# Nanobody design against a Pseudomonadota antibiotic biosynthesis monooxygenase

Target, an antibiotic biosynthesis monooxygenase from Pseudomonadota: MVKVIAVLTAQEGHEEKLFEALKSVIEPTRAEPGCFHYDLYRDPKTPTRFVFDEAWESAEHLAAHARSAHLTAMREATKDILASREVFVLDRAS

Starting nanobody (VHH), numbered sequentially along the chain: QVQLVETGGGLVQPGGSLRLSCTASGFTDSGNVMTWYRQAPGKQRELVAVIMSNGDSPNYTDSVRGRFTISRDNTKNMVYLQMNSLKPEDTAVYYCNVFLKKSWGQGTQVTVSS

A model of the two together, with the target as the first chain:
Amino acid sequence: MVKVIAVLTAQEGHEEKLFEALKSVIEPTRAEPGCFHYDLYRDPKTPTRFVFDEAWESAEHLAAHARSAHLTAMREATKDILASREVFVLDRAS
Amino acid sequence: QVQLVETGGGLVQPGGSLRLSCTASGFTDSGNVMTWYRQAPGKQRELVAVIMSNGDSPNYTDSVRGRFTISRDNTKNMVYLQMNSLKPEDTAVYYCNVFLKKSWGQGTQVTVSS
Repeated sequence: MVKVIAVLTAQEGHEEKLFEALKSVIEPTRAEPGCFHYDLYRDPKTPTRFVFDEAWESAEHLAAHARSAHLTAMREATKDILASREVFVLDRAS
Repeated sequence: QVQLVETGGGLVQPGGSLRLSCTASGFTDSGNVMTWYRQAPGKQRELVAVIMSNGDSPNYTDSVRGRFTISRDNTKNMVYLQMNSLKPEDTAVYYCNVFLKKSWGQGTQVTVSS
């Protein structure tokens, strides 16, 4: 199992546009082979901050997700409204 | 005013081919990601293929990869979907759109039946 935490920060004033784009990939991602869960969170204290909490069967499934039609379309559509993106690929420590 | 007109659908036997065309007018954003979606009766509309604004890196869902080819002609504001080796499960209304836009054309029906 591969754990992923992705933190995406919208440029100020683009929070809702980013939110709509991030929502668009949830259902297609959940339908991918090896997707255990794919959940979007929004930080109430910092409205520009969004977090994906993901779990994948293998590194190969995660790599296929990164190349998927829906994810690549979303990244292109949002490249000019994203202030930062930090992706943590994690091993379970407990 | 965005206008999307899909054509090229029809009835075809399994293993056959169709070429869909999309005329997309009223778009002023040269950075648009163009898409094909399909919707079978009783199912959600699903993304089939995407093509980036520069024409690079076309991409597909796994169920059509290797059988369908998306292309675009920016001089004519056209987007195409070449569909080969068609299967009954490809039967749907096909729609083109700019990614994330919620305005839809009428679509074009593709029916794959023996």

All structures and outcomes described here were computed predictions, not experimental measurements.

1. Leu100Arg, in the nanobody's CDR3, ranked worse than the starting design, which remained the parent. Leu100 had rested against Ala21 in a target helix, whereas the arginine variant could not be placed reliably on the target. Alanine offers only a methyl group as its side chain, so a compact nonpolar partner probably suited this spot better than a long, charged one that is costly to remove from water.

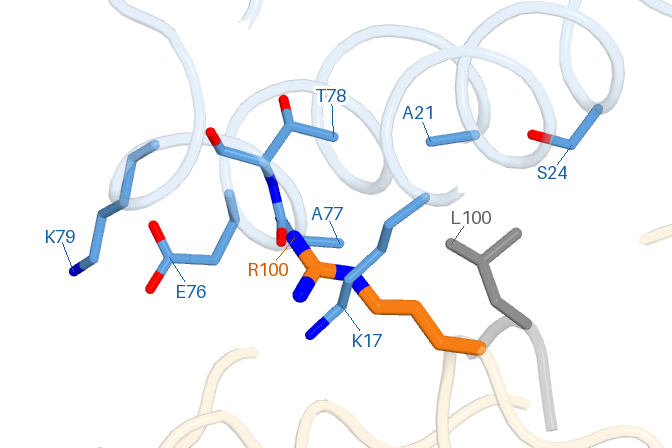
Leu100Arg laid onto the parent's pose, with the old side chain in gray, the new one in orange and target residues including Ala21, Ser24 and Ala77 in blue. These views use one predicted model apiece and draw its polar contacts as dashes; the text goes by what most predictions agree on, which may be fewer bonds.

2. Met52Leu, in CDR2, was expected to reduce affinity and was not kept. Met52 had lain against the target's Thr72 and Glu76, about one helical turn apart, but no dependable binding geometry emerged with leucine. Both side chains are hydrophobic, though leucine is shorter, branched and less flexible. That difference in shape may have mattered in this parent, but the contacts did not establish a cause.

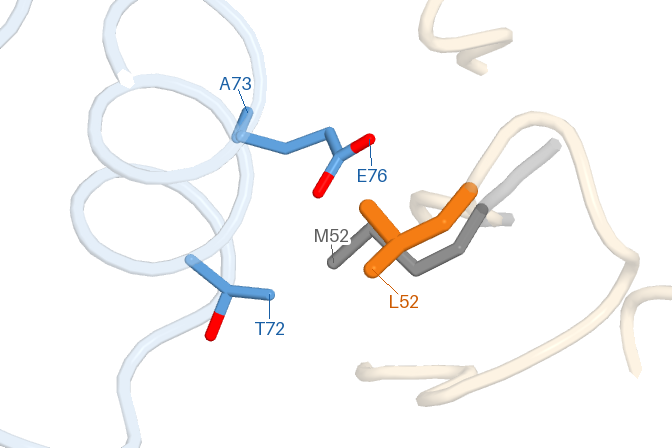
The nanobody's Met52Leu substitution beside target residues Thr72, Ala73 and Glu76.

3. The CDR2 substitution Asn59Gln was predicted to destabilize the complex. In the parent, Asn59 hydrogen-bonded to the backbone of the target's Arg67 and Ser68, touched its Ala69 and formed a hydrogen bond with its Thr72. The variant's placement was uncertain. Glutamine carries the same amide one carbon farther out, and because hydrogen bonds depend closely on distance and angle, the extra length probably spoiled the fit. Asn59 stayed.

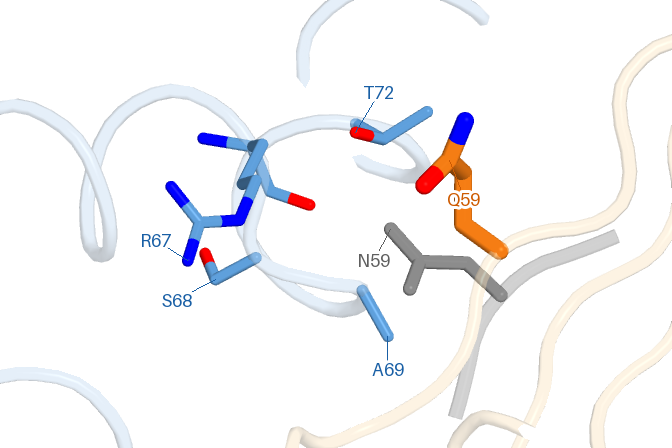
Asn59Gln in the nanobody, shown with the target's Arg67, Ser68, Ala69 and Thr72.

4. With Phe99Gln in CDR3, the nanobody was expected to be a weaker binder, and the parent was retained. The phenyl ring had covered a nonpolar patch formed by the target's Ala73, Met74 and Ala77. The glutamine variant had no well-defined position on the target. A polar amide would find little to pair with among those side chains, and it would give up the broad hydrophobic face of the ring.

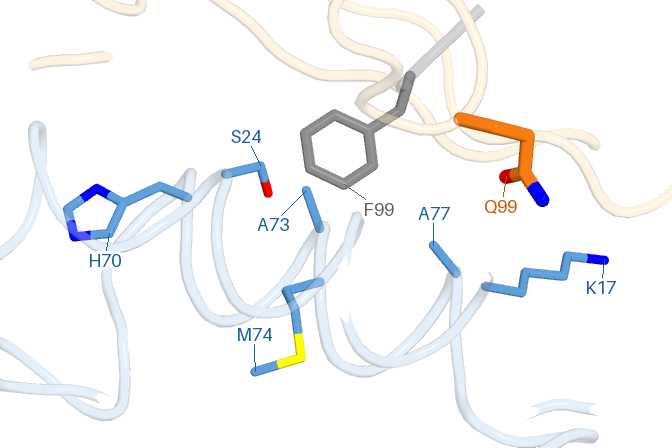
The nanobody's Phe99Gln substitution among target residues including His70, Ala73, Met74 and Ala77.

5. Phe99Leu, at the same CDR3 position, ranked worse and was set aside. Leucine preserved the hydrophobic character of the ring that had met the target's Ala73, Met74 and Ala77, yet the resulting complex was too uncertain to assign contacts. This suggested that being nonpolar was not enough, and that the patch favored the size or flatness of phenylalanine.

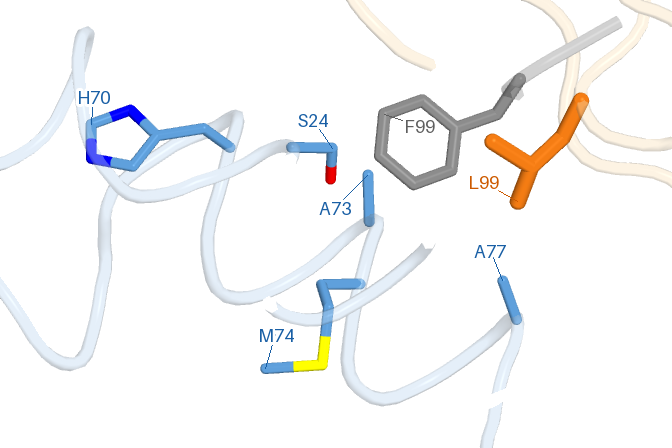
Phe99Leu overlaid on the parent's pose, near the target's Ser24, His70, Ala73, Met74 and Ala77.

6. Val50Leu, in CDR2, was predicted to diminish binding. Val50 had touched the target's Ala69, a residue also contacted by the nanobody's Asn59 and framework Leu47. No trustworthy arrangement was found for the variant. With these side chains already gathered around a small alanine, there may have been little room for the longer reach of leucine. Valine was kept.

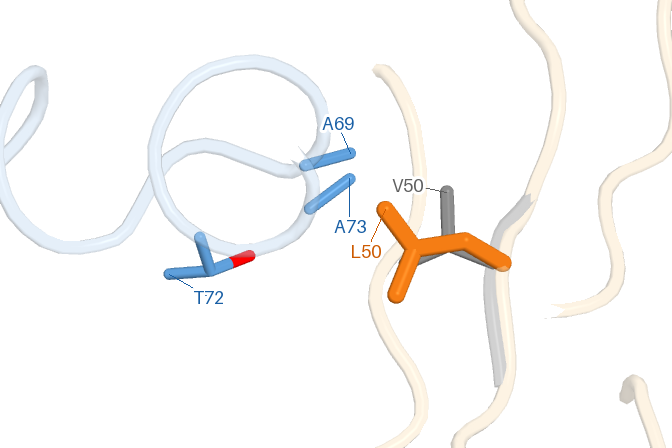
Val50Leu laid onto the parent's pose, with target residues Ala69, Thr72 and Ala73.

7. The next round tested Val50Ile, which was expected to reduce affinity and was not carried forward. Isoleucine keeps valine's branch next to the backbone and adds just one carbon. Even so, the model could no longer settle on a complex, leaving it unknown whether the contact with the target's Ala69 survived. Together with the leucine result, this pointed to a poor tolerance for added bulk at position 50 in this parent.

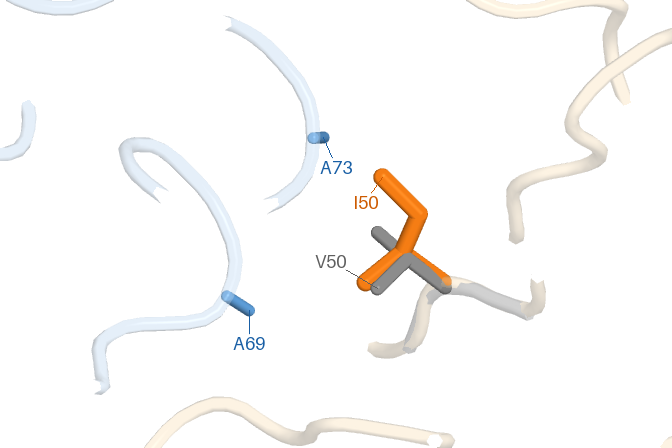
Val50Ile superimposed on the parent's pose, next to the target's Ala69 and Ala73.

8. Asn59Gly, in CDR2, ranked worse than the parent. Glycine removed the side chain that had engaged the target's Thr72, Ala69 and the backbone of Arg67 and Ser68, and the variant's binding mode was unresolved. Lost hydrogen bonds were the likeliest cause, perhaps compounded by a more flexible backbone. Asparagine was retained, having outranked both a longer amide and no side chain at all.

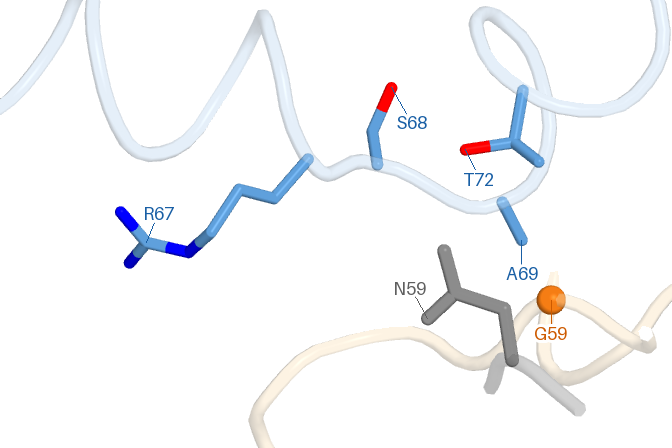
The nanobody's Asn59Gly substitution opposite target residues Arg67, Ser68, Ala69 and Thr72.

9. In CDR1, Val33Leu was predicted to destabilize the complex and was dropped. Val33 had sat against the target's Glu76, whose side chain offers a short nonpolar stretch beneath its charged tip. The leucine variant gave no reliable picture of the interface. Leucine moves the branch point away from the backbone, so its shape may have fitted this surface less well.

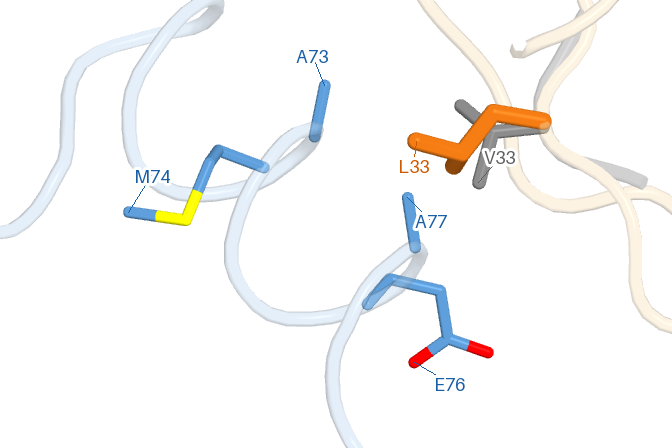
Val33Leu laid onto the parent's pose, with the target's Ala73, Met74, Glu76 and Ala77.

10. Phe99Thr, in CDR3, was expected to yield a weaker binder. Where phenylalanine had spanned the target's Ala73, Met74 and Ala77, no contacts could be assigned to threonine with any certainty. Threonine is much shorter and partly polar, so it probably could not reach across the patch or replace the hydrophobic surface of the ring. The parent was unchanged.

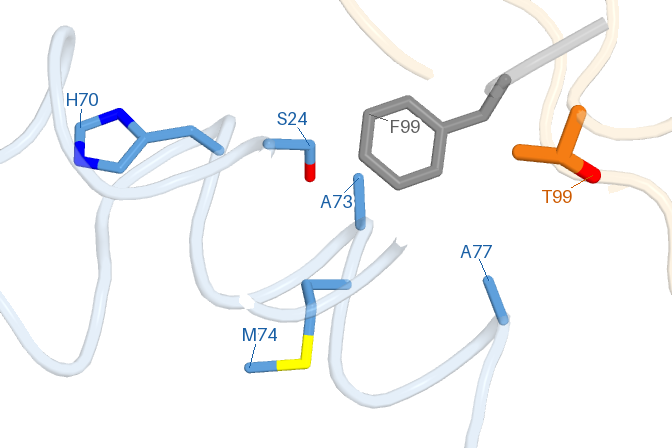
Phe99Thr overlaid on the parent's pose, facing target residues including Ala73, Met74 and Ala77.

11. Phe99Met was predicted to diminish binding, so phenylalanine stayed in CDR3. Methionine is long, nonpolar and in principle compatible with the target's Ala73, Met74 and Ala77, but the variant's orientation on the target remained in doubt. As with leucine, the likely lesson was that an aliphatic chain made a poor stand-in for a rigid, flat ring.

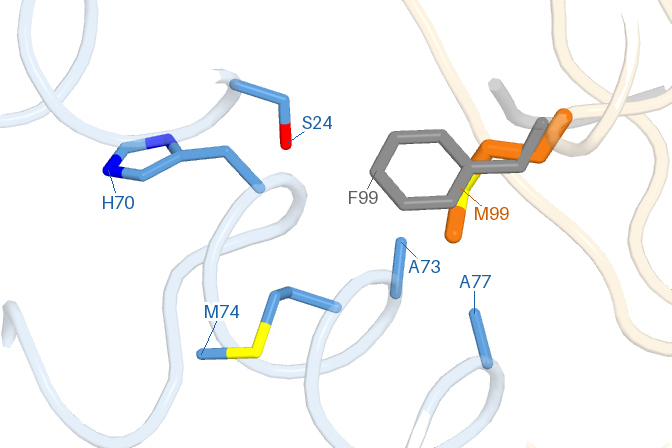
Phe99Met superimposed on the parent's pose, with the target's Ser24, His70, Ala73, Met74 and Ala77.

12. Val33Ser, in CDR1, ranked worse and was discarded. Valine's contact with the target's Glu76 gave way to a complex too poorly defined to interpret. A serine hydroxyl can hydrogen-bond to glutamate, but nothing indicated that it did so here. The result fitted a position that relied on nonpolar contact, which serine has little surface to supply.

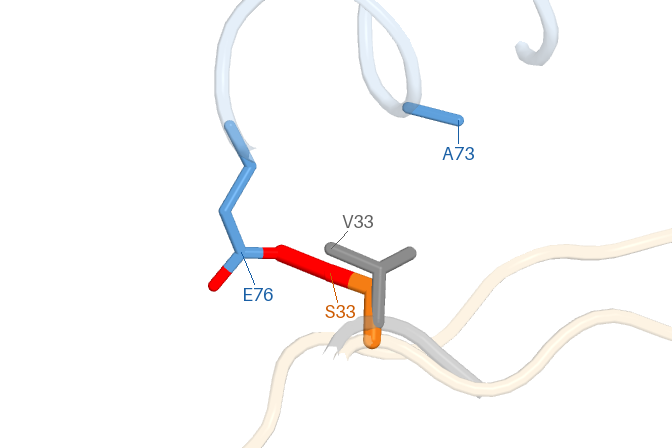
The nanobody's Val33Ser substitution beside target residues Ala73 and Glu76.

13. Asp29Ser, in CDR1, was expected to enhance affinity greatly, and the variant became the parent. Neither aspartate nor serine made a persistent contact with the target. The gains appeared in CDR2, where Met52 now also touched the target's Ala73, and the nanobody's Ser53 formed a hydrogen bond with the target's Glu76. The effect therefore seemed indirect. Removing a negative charge may have eased the approach to a site containing glutamates, or serine may have altered how the loops settled, but the contacts could not distinguish these explanations.

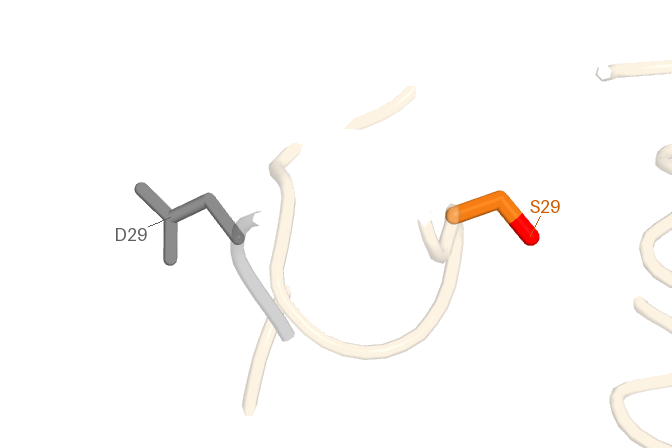
Asp29Ser with the earlier nanobody laid onto the new pose and no target residue near enough to be drawn.

14. Met52Leu, now made in the Ser29 background, ranked about level with the parent. Leucine kept methionine's contacts with the target's Thr72 and Glu76 but lost the one with Ala73, apparently at little cost. Methionine was retained. The same substitution had ranked worse in round 2, which suggested that leucine was not inherently unsuitable and that the newer parent could absorb a change the starting design could not.

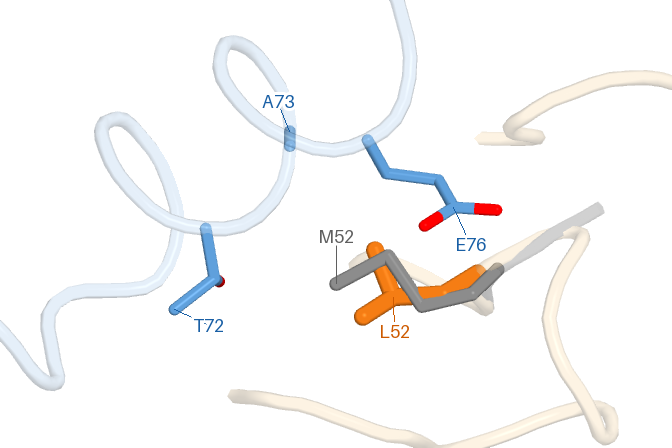
Met52Leu in the nanobody, shown against the target's Thr72, Ala73 and Glu76.

15. Asn59Phe, in CDR2, was predicted to destabilize the complex severely and was not adopted. A phenyl ring cannot reproduce asparagine's hydrogen bonds to the target's Thr72 and to the backbone of its Arg67 and Ser68, and the variant could not be positioned convincingly. Its bulk may also have crowded the site. Along with glutamine and glycine, it implied a need for a polar group of a particular reach.

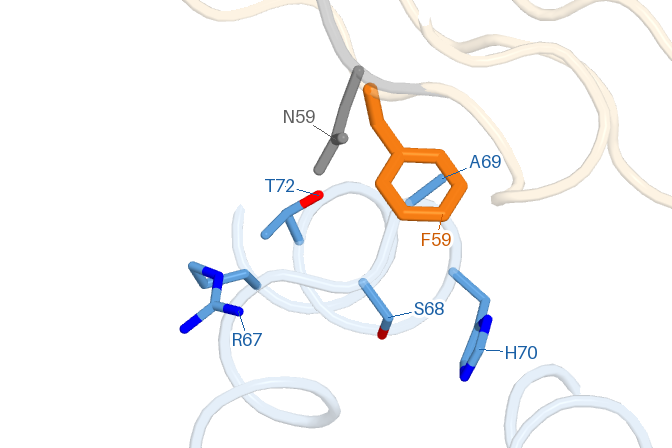
Asn59Phe laid onto the parent's pose, with target residues Arg67, Ser68, Ala69, His70 and Thr72.

16. Val33Ile, in CDR1, was predicted to boost binding and joined Ser29 in the new parent. Isoleucine preserved the contact with the target's Glu76 and extended to its Ala77. Keeping valine's branch next to the backbone while adding a carbon probably enlarged the nonpolar contact without disturbing the fit. Leucine and serine both lack that branch, although they were tested before Asp29Ser and so were not strictly comparable.

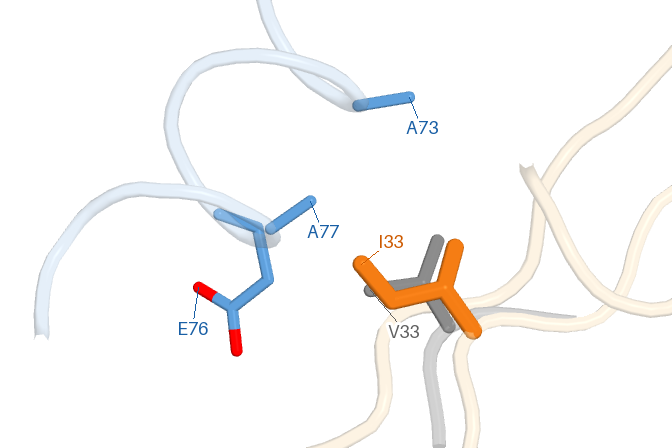
The nanobody's Val33Ile substitution with target residues Ala73, Glu76 and Ala77.

17. Phe99Tyr, in CDR3, ranked far worse, and the parent was kept. Tyrosine maintained the ring's contacts with the target's Ala73, Met74 and Ala77, and added hydrogen bonds to the target's Ser24 and the backbone of Met74. These contacts did not explain the decline. One possibility was that burying the hydroxyl cost more, in lost hydration or strain, than the new bonds returned.

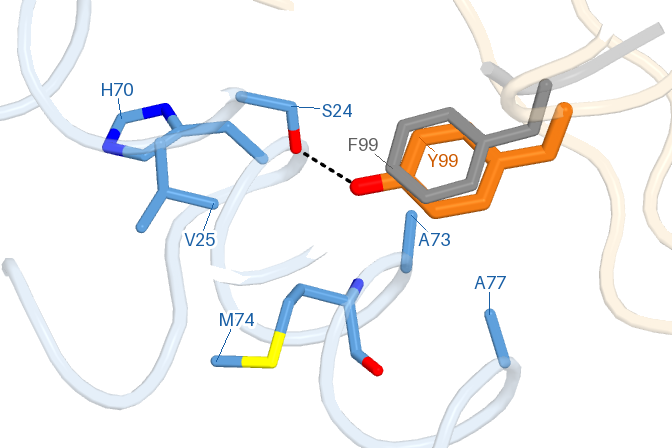
Phe99Tyr in the nanobody, surrounded by target residues including Ser24, Ala73, Met74 and Ala77.

The best design carried Asp29Ser and Val33Ile and ranked far better than the start, with an interface predicted at moderate confidence.

Final sequence: QVQLVETGGGLVQPGGSLRLSCTASGFTSSGNIMTWYRQAPGKQRELVAVIMSNGDSPNYTDSVRGRFTISRDNTKNMVYLQMNSLKPEDTAVYYCNVFLKKSWGQGTQVTVSS

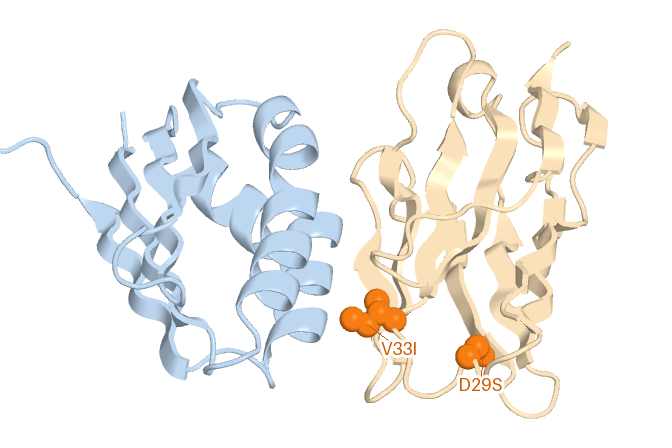
The whole final complex, with the target in pale blue, the nanobody in pale orange and the side chains changed by Asp29Ser and Val33Ile as orange spheres.

The predictions favored a binder that covered the target's mostly helical stretch from Arg67 to Ala77 with closely fitted nonpolar side chains. On the nanobody, position 99 called for phenylalanine over the target's Ala73, Met74 and Ala77, and position 33 did best with isoleucine against the target's Glu76 and Ala77. Methionine suited position 52, with leucine comparable once Ser29 was present. Leu100, beside the target's Ala21, was preferred to arginine, and framework Leu47, which was never varied, met the target's Ala69 and His70.

Among polar contacts, the predictions favored the nanobody's Asn59, whose short amide reached the target's backbone and Thr72. The final model also showed the nanobody's Ser53 hydrogen-bonded to the target's Glu76 and the nanobody's Lys102 in a salt bridge with the target's Glu20, though neither position was tested. Outside the contact surface, serine was strongly preferred to aspartate at nanobody position 29.

The changes to avoid, by these predictions, were all the tested replacements of the nanobody's Phe99 and Asn59, including the seemingly conservative tyrosine and glutamine. In the starting background, the predictions also disfavored arginine at position 100, leucine or serine at 33, and leucine or isoleucine at 50, although Val50 was no longer among the contacts in the final model.